An antibody Fv against a Gelderlandvirus DUF1292 protein

The surface that the binder covered on the DUF1292 domain-containing protein of Gelderlandvirus consisted of strands and acidic loops, with hydrophobic side chains lying among the charges. No experiments were involved: all structures and binding effects were computational predictions.

Target sequence: MTVMNFKGVGREATVIDTSFDEISVLNLDVIEHDYQGQNYELVSIIRKDADGNTEISLMKAEAEKLRDYLNVVLPTMKGNE

Starting Fv: VH: QVQLQESGPGLVKPSETLSLTCTVSGGSISSEYYLWTWIRQSPGKGLEWIGHIHHSGKTSYNPSLKSRLTISIDTSKTQFSLKLSSVTAADTAIYYCVRDDILIALDIWGQGTMVTVSS VL: DIQMTQSPSSLSASVGDRVTITCQASQDLSNFLNWYQQKPGKAPKLLIYDSKKLQTGVPSRFSGSGSGTDFTFTISSLQPEDIATYFCQHIKIKPSAFGGGTKVEIK

Predicted complex (target, then binder):
Amino acid sequence: MTVMNFKGVGREATVIDTSFDEISVLNLDVIEHDYQGQNYELVSIIRKDADGNTEISLMKAEAEKLRDYLNVVLPTMKGNE
Amino acid sequence: QVQLQESGPGLVKPSETLSLTCTVSGGSISSEYYLWTWIRQSPGKGLEWIGHIHHSGKTSYNPSLKSRLTISIDTSKTQFSLKLSSVTAADTAIYYCVRDDILIALDIWGQGTMVTVSS
Amino acid sequence: DIQMTQSPSSLSASVGDRVTITCQASQDLSNFLNWYQQKPGKAPKLLIYDSKKLQTGVPSRFSGSGSGTDFTFTISSLQPEDIATYFCQHIKIKPSAFGGGTKVEIK
Repeated sequence: MTVMNFKGVGREATVIDTSFDEISVLNLDVIEHDYQGQNYELVSIIRKDADGNTEISLMKAEAEKLRDYLNVVLPTMKGNE
Repeated sequence: QVQLQESGPGLVKPSETLSLTCTVSGGSISSEYYLWTWIRQSPGKGLEWIGHIHHSGKTSYNPSLKSRLTISIDTSKTQFSLKLSSVTAADTAIYYCVRDDILIALDIWGQGTMVTVSS
Repeated sequence: DIQMTQSPSSLSASVGDRVTITCQASQDLSNFLNWYQQKPGKAPKLLIYDSKKLQTGVPSRFSGSGSGTDFTFTISSLQPEDIATYFCQHIKIKPSAFGGGTKVEIK
């Protein structure tokens, strides 16, 4: 059974999944990054579960490609339940 | 509010099994968000993560203790427990039961119970 | 396993002083590091999680910063009730580990 809680505050969102008798948290945000005198914004993806925590940051262009990929594949995927 | 309380013998003989119970009051033990955790503290090794259990029964153990360690949960009694077999003087410590909120951290601690391994 | 090196092991400061404690990890933690306060005879208390997030009810004089392998905990203006031992903890991967602690005393 999947229990998902989505709450947006500004540009932050948190999704909680309890499928397969396991908890995972996906935290999504937009963070600032300074590189060579330029300020960029990145999409931060944090996954937390019982075994550990992982962070991935995406450039806007990478996030756009991810969005496009997901739009193509999600309609064809089996659900978790 | 939510409180955790350790209970069990304070003195254990070498080679025997250390057995502790944590009673959770003022809240549910069956929440998806929580990992029910054992931590110990000794002068020699400081704070040491022992392991945790989810209300589903799934566990994770410190590899250094795994061969001697069992953590279990009884949701009907709102309790989780620790058994550590074949104890030595190195297992003498204050033992804490702790709620690990996966969105936060170790946010609610029991008061701790001293366990001494001695003949 | 990830090793945590905390320094200093002890310090003494006056009321009102700025206090800084550091933790260094043997591997990249991203921001997955917490700070705890332990007063004598008591269990640890969570102050800061995920490097810089302040736990509910914790005074704003406590703060954290850093990412990767180097982390800093700061008390902006030391108060008498802040006498305690402070610990960092990584939560990057299980088993998690704690730093050795920093005992803070008033001169």

Numbering is sequential along each chain. Binder residues are marked heavy or light, and unmarked residues belong to the target. Each candidate was made from the working design, the best so far, and compared with it.

The first candidate carried light S30L + F32L. The serine had touched E55, and the phenylalanine had lain against I46, K48, N53, T54 and E55. The predicted effect on binding was strongly negative. No reliable pose emerged, leaving the cause uncertain, though leucine may have covered that patch less well than a flat ring.

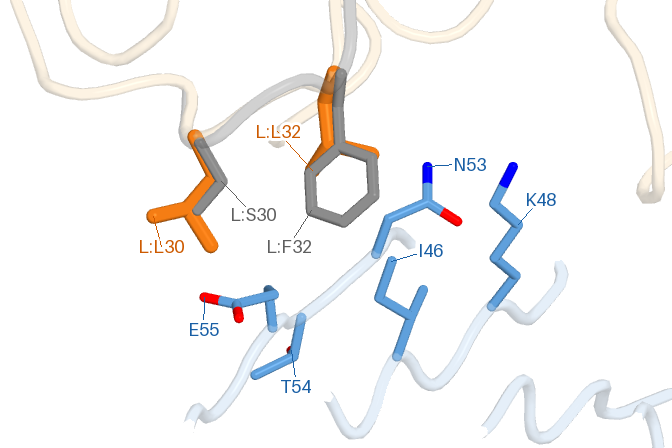
Light F32L + S30L overlaid on the earlier pose near I46, K48 and E55, with old side chains gray, new ones orange and target residues blue. Here and below, any dashes link polar atoms that lie close in one sampled model; the description keeps to bonds found in a majority of the models.

Next came heavy Y33F + heavy S60K + light T91 in place of light I91. The tyrosine had contacted I16 and I23, the serine had grazed D51, and the isoleucine's backbone had hydrogen-bonded to N53. Computationally, this candidate bound more favorably, and it became the working design. Heavy F33 kept both contacts, heavy K60 formed a salt bridge with D51, and light T91 added a hydrogen bond to N53. Either new polar pairing could have helped.

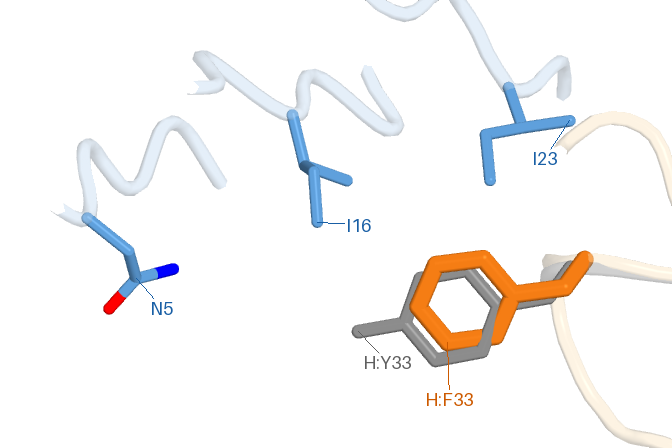
Heavy Y33F beside I16 and I23.

Light F32I + I93L altered the ring over I46, N53, T54 and E55 and a residue that brushed D51 and G52. In terms of predicted binding, the pair made the binder far inferior. Its placement was unresolved, but a branched side chain may have been a poor substitute for the ring.

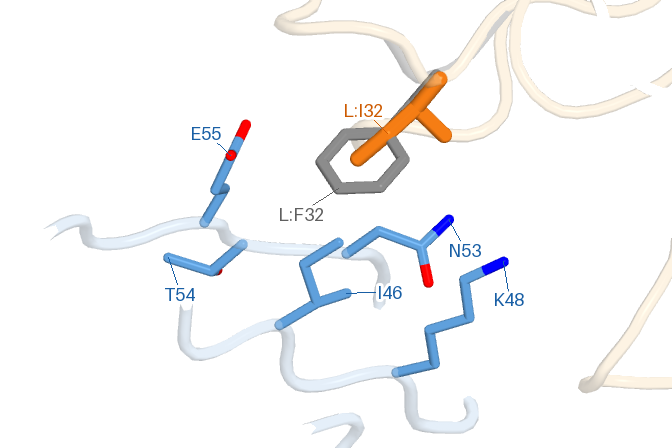
Light F32I overlaid on the earlier pose near I46, N53 and E55.

Heavy K60N + light S30R replaced the lysine paired with D51 and a serine at the edge of E55. Computed affinity fell sharply, and no dependable pose was found. Asparagine could not preserve the salt bridge, and arginine, although complementary to E55 in charge, may have been too bulky.

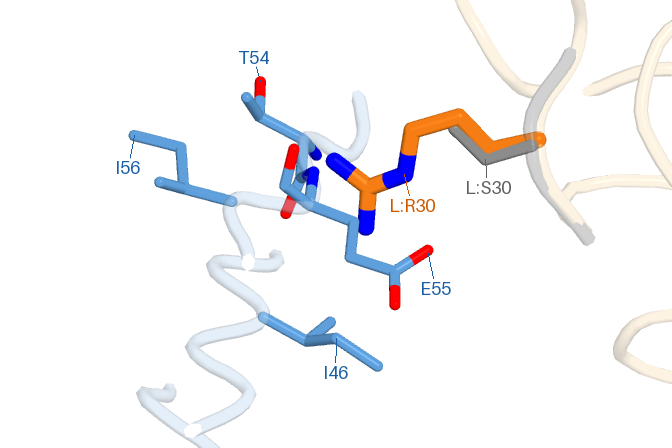
Light S30R overlaid on the earlier pose near I46 and E55.

Heavy E32S + F33Y + S56T changed residues that touched, respectively, T18 and I23, I16 and I23, and D21, the last with a hydrogen bond to its backbone. Bearing these substitutions, the binder was predicted to bind about as strongly, and the working design stood. Heavy S32 retained only T18, heavy Y33 matched the phenylalanine's contacts, and heavy T56 touched D21 without the bond. This edge of the interface seemed tolerant.

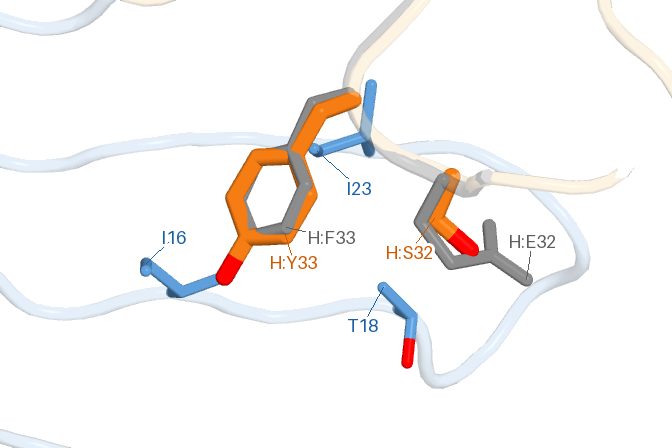
Heavy E32S + F33Y beside I16, T18 and I23.

Heavy H54W + light F32H exchanged a histidine hydrogen-bonded to the D21 backbone and the phenylalanine over I46. The modelled effect on binding was severely negative. With no trustworthy pose, both the bulk of tryptophan and the smaller, more polar histidine ring remained possible causes.

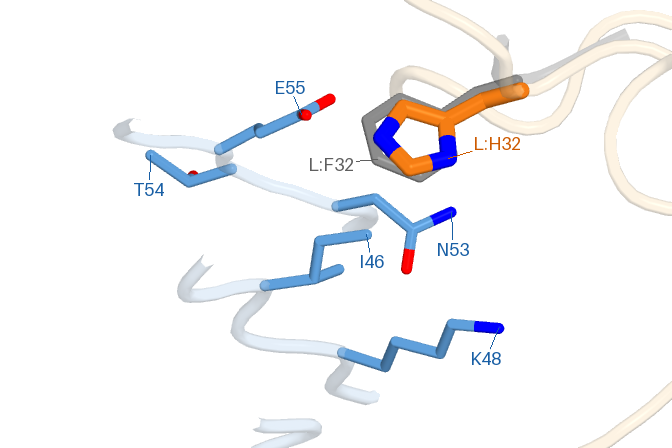
Light F32H with I46, K48, N53, T54 and E55.

Heavy S56R + light T91N changed the residues hydrogen-bonded to the D21 backbone and to N53. Computationally, the candidate bound comparably to the working design, which was retained. The arginine touched D21 without a bond or salt bridge, and the asparagine kept only its backbone bond to N53. Light K92 gained a bond to the N53 backbone, perhaps offsetting those losses.

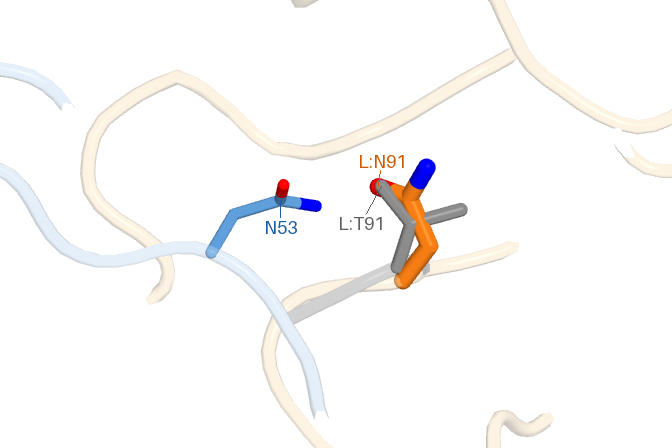
Light T91N beside N53.

Heavy K58F + light I93R replaced a lysine that bonded to the F20 backbone and formed a salt bridge with E22, along with the isoleucine skirting D51 and G52. The changes presumably made the binder inferior in affinity. The pose was uncertain, but phenylalanine could have supplied neither of the lysine's polar interactions.

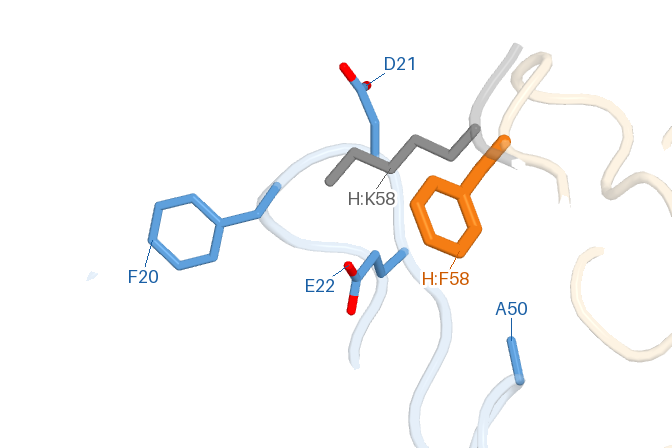
Heavy K58F near F20, D21 and E22.

Heavy I102L + light F32Y modified the isoleucine resting against I23, K48 and D49 and the ring over I46. Predicted affinity dropped steeply, without a credible pose. Both changes were chemically conservative, suggesting that at least one site was sensitive to exact shape.

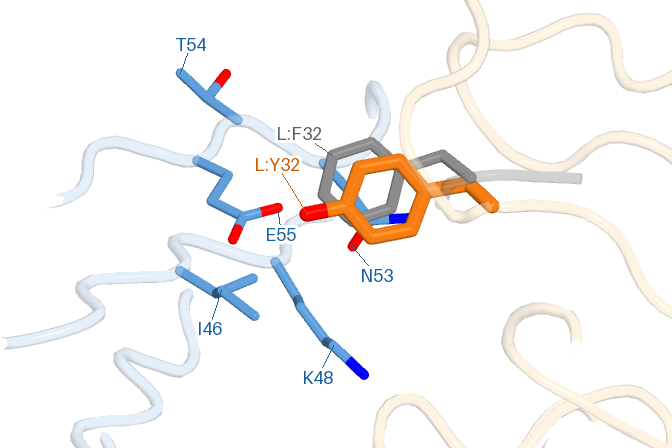
Light F32Y with I46, K48, N53, T54 and E55.

Heavy H54Y + light N31K changed the histidine bonded to the D21 backbone and an asparagine with no lasting target contact. With these substitutions the binder was expected to bind more strongly, and it became the working design. The tyrosine lay across D21, E22 and I23, while the lysine touched I46 and formed a salt bridge with E55. Heavy K58 gained D21 and heavy F33 lost I23. Broader coverage and the new charge pair probably outweighed the losses.

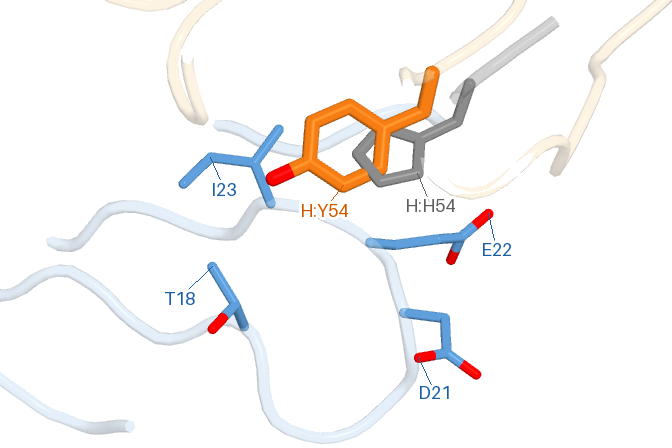
Heavy H54Y beside D21, E22 and I23.

Heavy L35F + S56T replaced a leucine that scarcely reached I23 and A50 and the serine bonded to the D21 backbone. The computed effect on binding was positive, and both changes were carried forward. Heavy F35 settled against E22, I23 and A50, and heavy T56 kept the bond. Heavy F33 regained I23, heavy Y54 bonded to the I23 backbone, and heavy I102 traded D49 for V25. The larger ring plausibly filled spare room, although its contribution was not isolated.

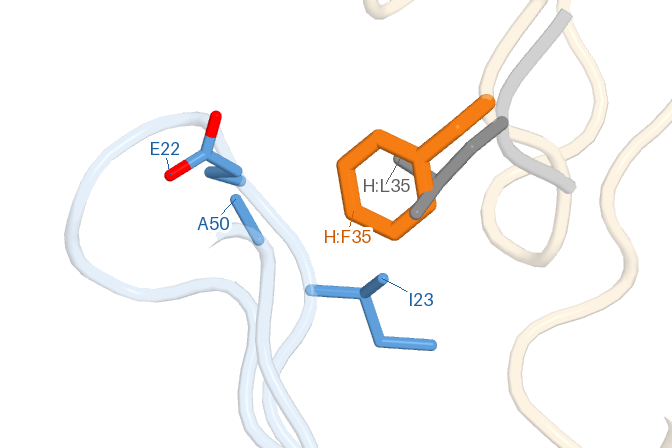
Heavy L35F beside E22, I23 and A50.

Heavy I102W + light F32Y enlarged the residue against I23, V25 and K48 and added a hydroxyl to the ring over I46. Computationally, the candidate bound far less favorably and had no convincing pose. Tryptophan may have crowded its site, but light F32Y had also been present in an earlier steep decline.

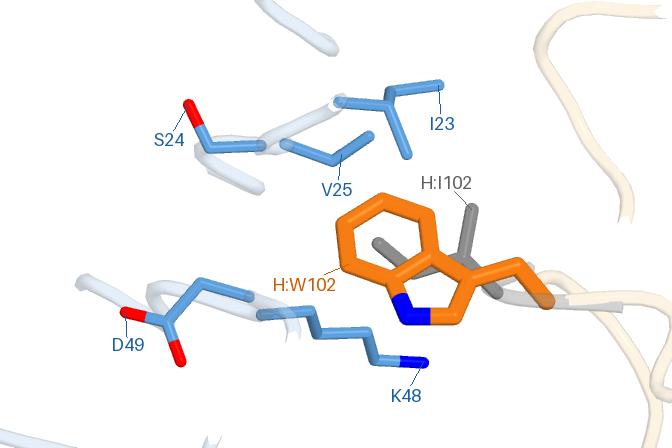
Heavy I102W near I23, V25 and K48.

Heavy F33L + K58H + I102Y altered the ring on I16 and I23, the lysine along F20, D21 and E22, and the isoleucine against I23, V25 and K48. In predicted binding, the result was far inferior. The tyrosine made extensive contacts, including backbone hydrogen bonds to I23, K48, D49 and A50. However, the leucine lost I23, the histidine kept only E22, and heavy F35, H52 and Y54 each lost an interaction. Local gains apparently failed to repay the wider disruption.

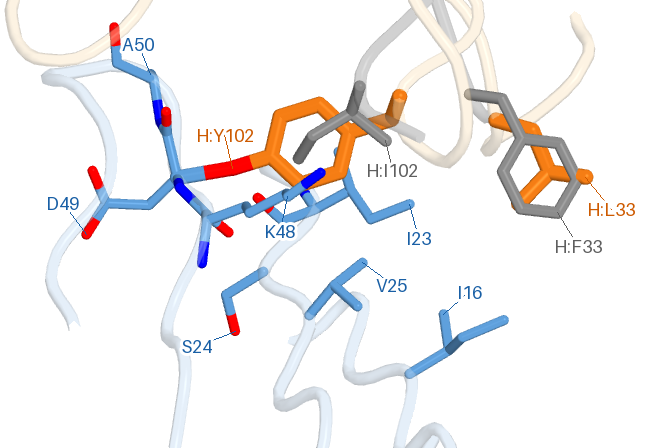
Heavy I102Y + F33L with I16, I23, V25, K48, D49 and A50.

Heavy Y54K + light F32E put charges in place of the tyrosine spanning D21 to I23 and the phenylalanine over I46. Modelled affinity fell greatly, and the pose was indeterminate. Both aromatic surfaces were gone, and the glutamate may have been repelled by E55.

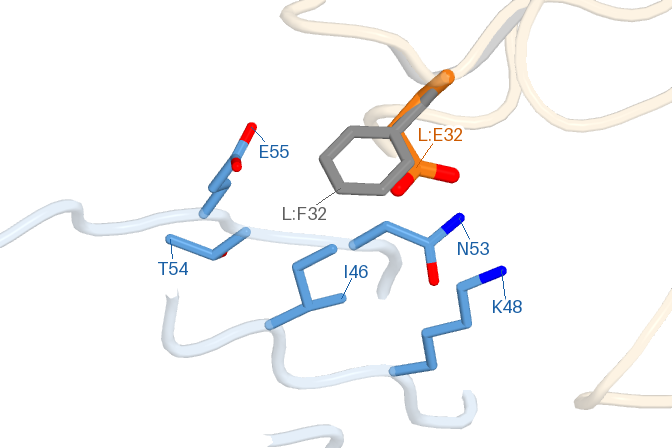
Light F32E overlaid on the earlier pose near I46, K48 and E55.

Heavy Y54K + light F32N replaced the same rings, on D21 to I23 and over I46, the latter with a neutral amide. So substituted, the binder was predicted to bind much more weakly. The lysine only grazed I23, the asparagine touched and bonded to N53 alone, and heavy T56 lost D21. Heavy K58 recovered its salt bridge with E22, but light D28 approached the like-charged E55. Polar contacts seemed unable to replace the rings' coverage.

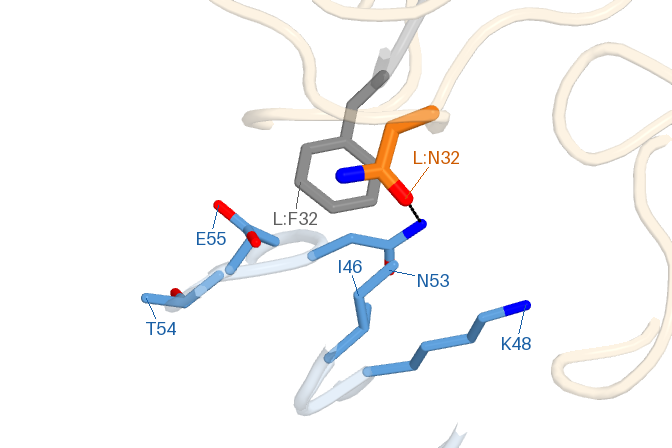
Light F32N with I46, K48, N53, T54 and E55.

Heavy E32D + light F32L shortened a glutamate that faintly touched I16, T18 and I23 and replaced the ring covering I46, N53, T54 and E55. The predicted effect on binding was heavily negative. The aspartate contacted T18, while the leucine reached only N53. Light S30 and K94 lost hydrogen bonds to E55 and A50, although light K53 gained a salt bridge with E12. Since the heavy position had tolerated serine, loss of the ring was the likelier cause.

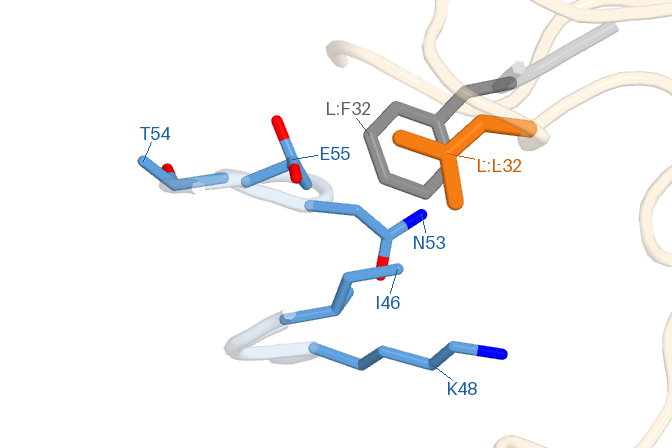
Light F32L with I46, K48, N53, T54 and E55.

The best design overall combined heavy Y33F + L35F + H54Y + S56T + S60K with light N31K + I91T. Its modelled interface was confident, and its predicted binding was far better than that of the starting Fv.

Final Fv: VH: QVQLQESGPGLVKPSETLSLTCTVSGGSISSEFYFWTWIRQSPGKGLEWIGHIYHTGKTKYNPSLKSRLTISIDTSKTQFSLKLSSVTAADTAIYYCVRDDILIALDIWGQGTMVTVSS VL: DIQMTQSPSSLSASVGDRVTITCQASQDLSKFLNWYQQKPGKAPKLLIYDSKKLQTGVPSRFSGSGSGTDFTFTISSLQPEDIATYFCQHTKIKPSAFGGGTKVEIK

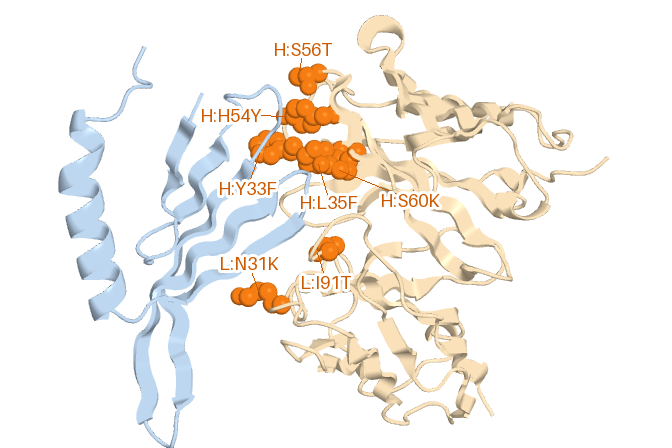
The final complex, with the target pale blue, the binder pale orange and side chains differing from the start as orange spheres.

The predictions favored aromatic residues at heavy 33, 35 and 54 around I23, with aliphatic heavy I102 and L103 against V25. They favored lysines at heavy 58, heavy 60 and light 31, facing the F20 to E22 loop, D51 and E55, and retained light D50 opposite K48. Threonines at heavy 56 and light 91 supplied hydrogen bonds to D21 and N53, though both positions tolerated alternatives, while light K92 and K94 held the A50 to N53 turn largely through backbone bonds.

Above all, the predictions favored phenylalanine at light 32, across I46, N53, T54 and E55. Every candidate replacing it fared far worse, even with tyrosine. They also argued against replacing heavy I102, removing the interface lysines or exchanging heavy Y54 for lysine. Because changes always came in groups, these preferences remain inferences.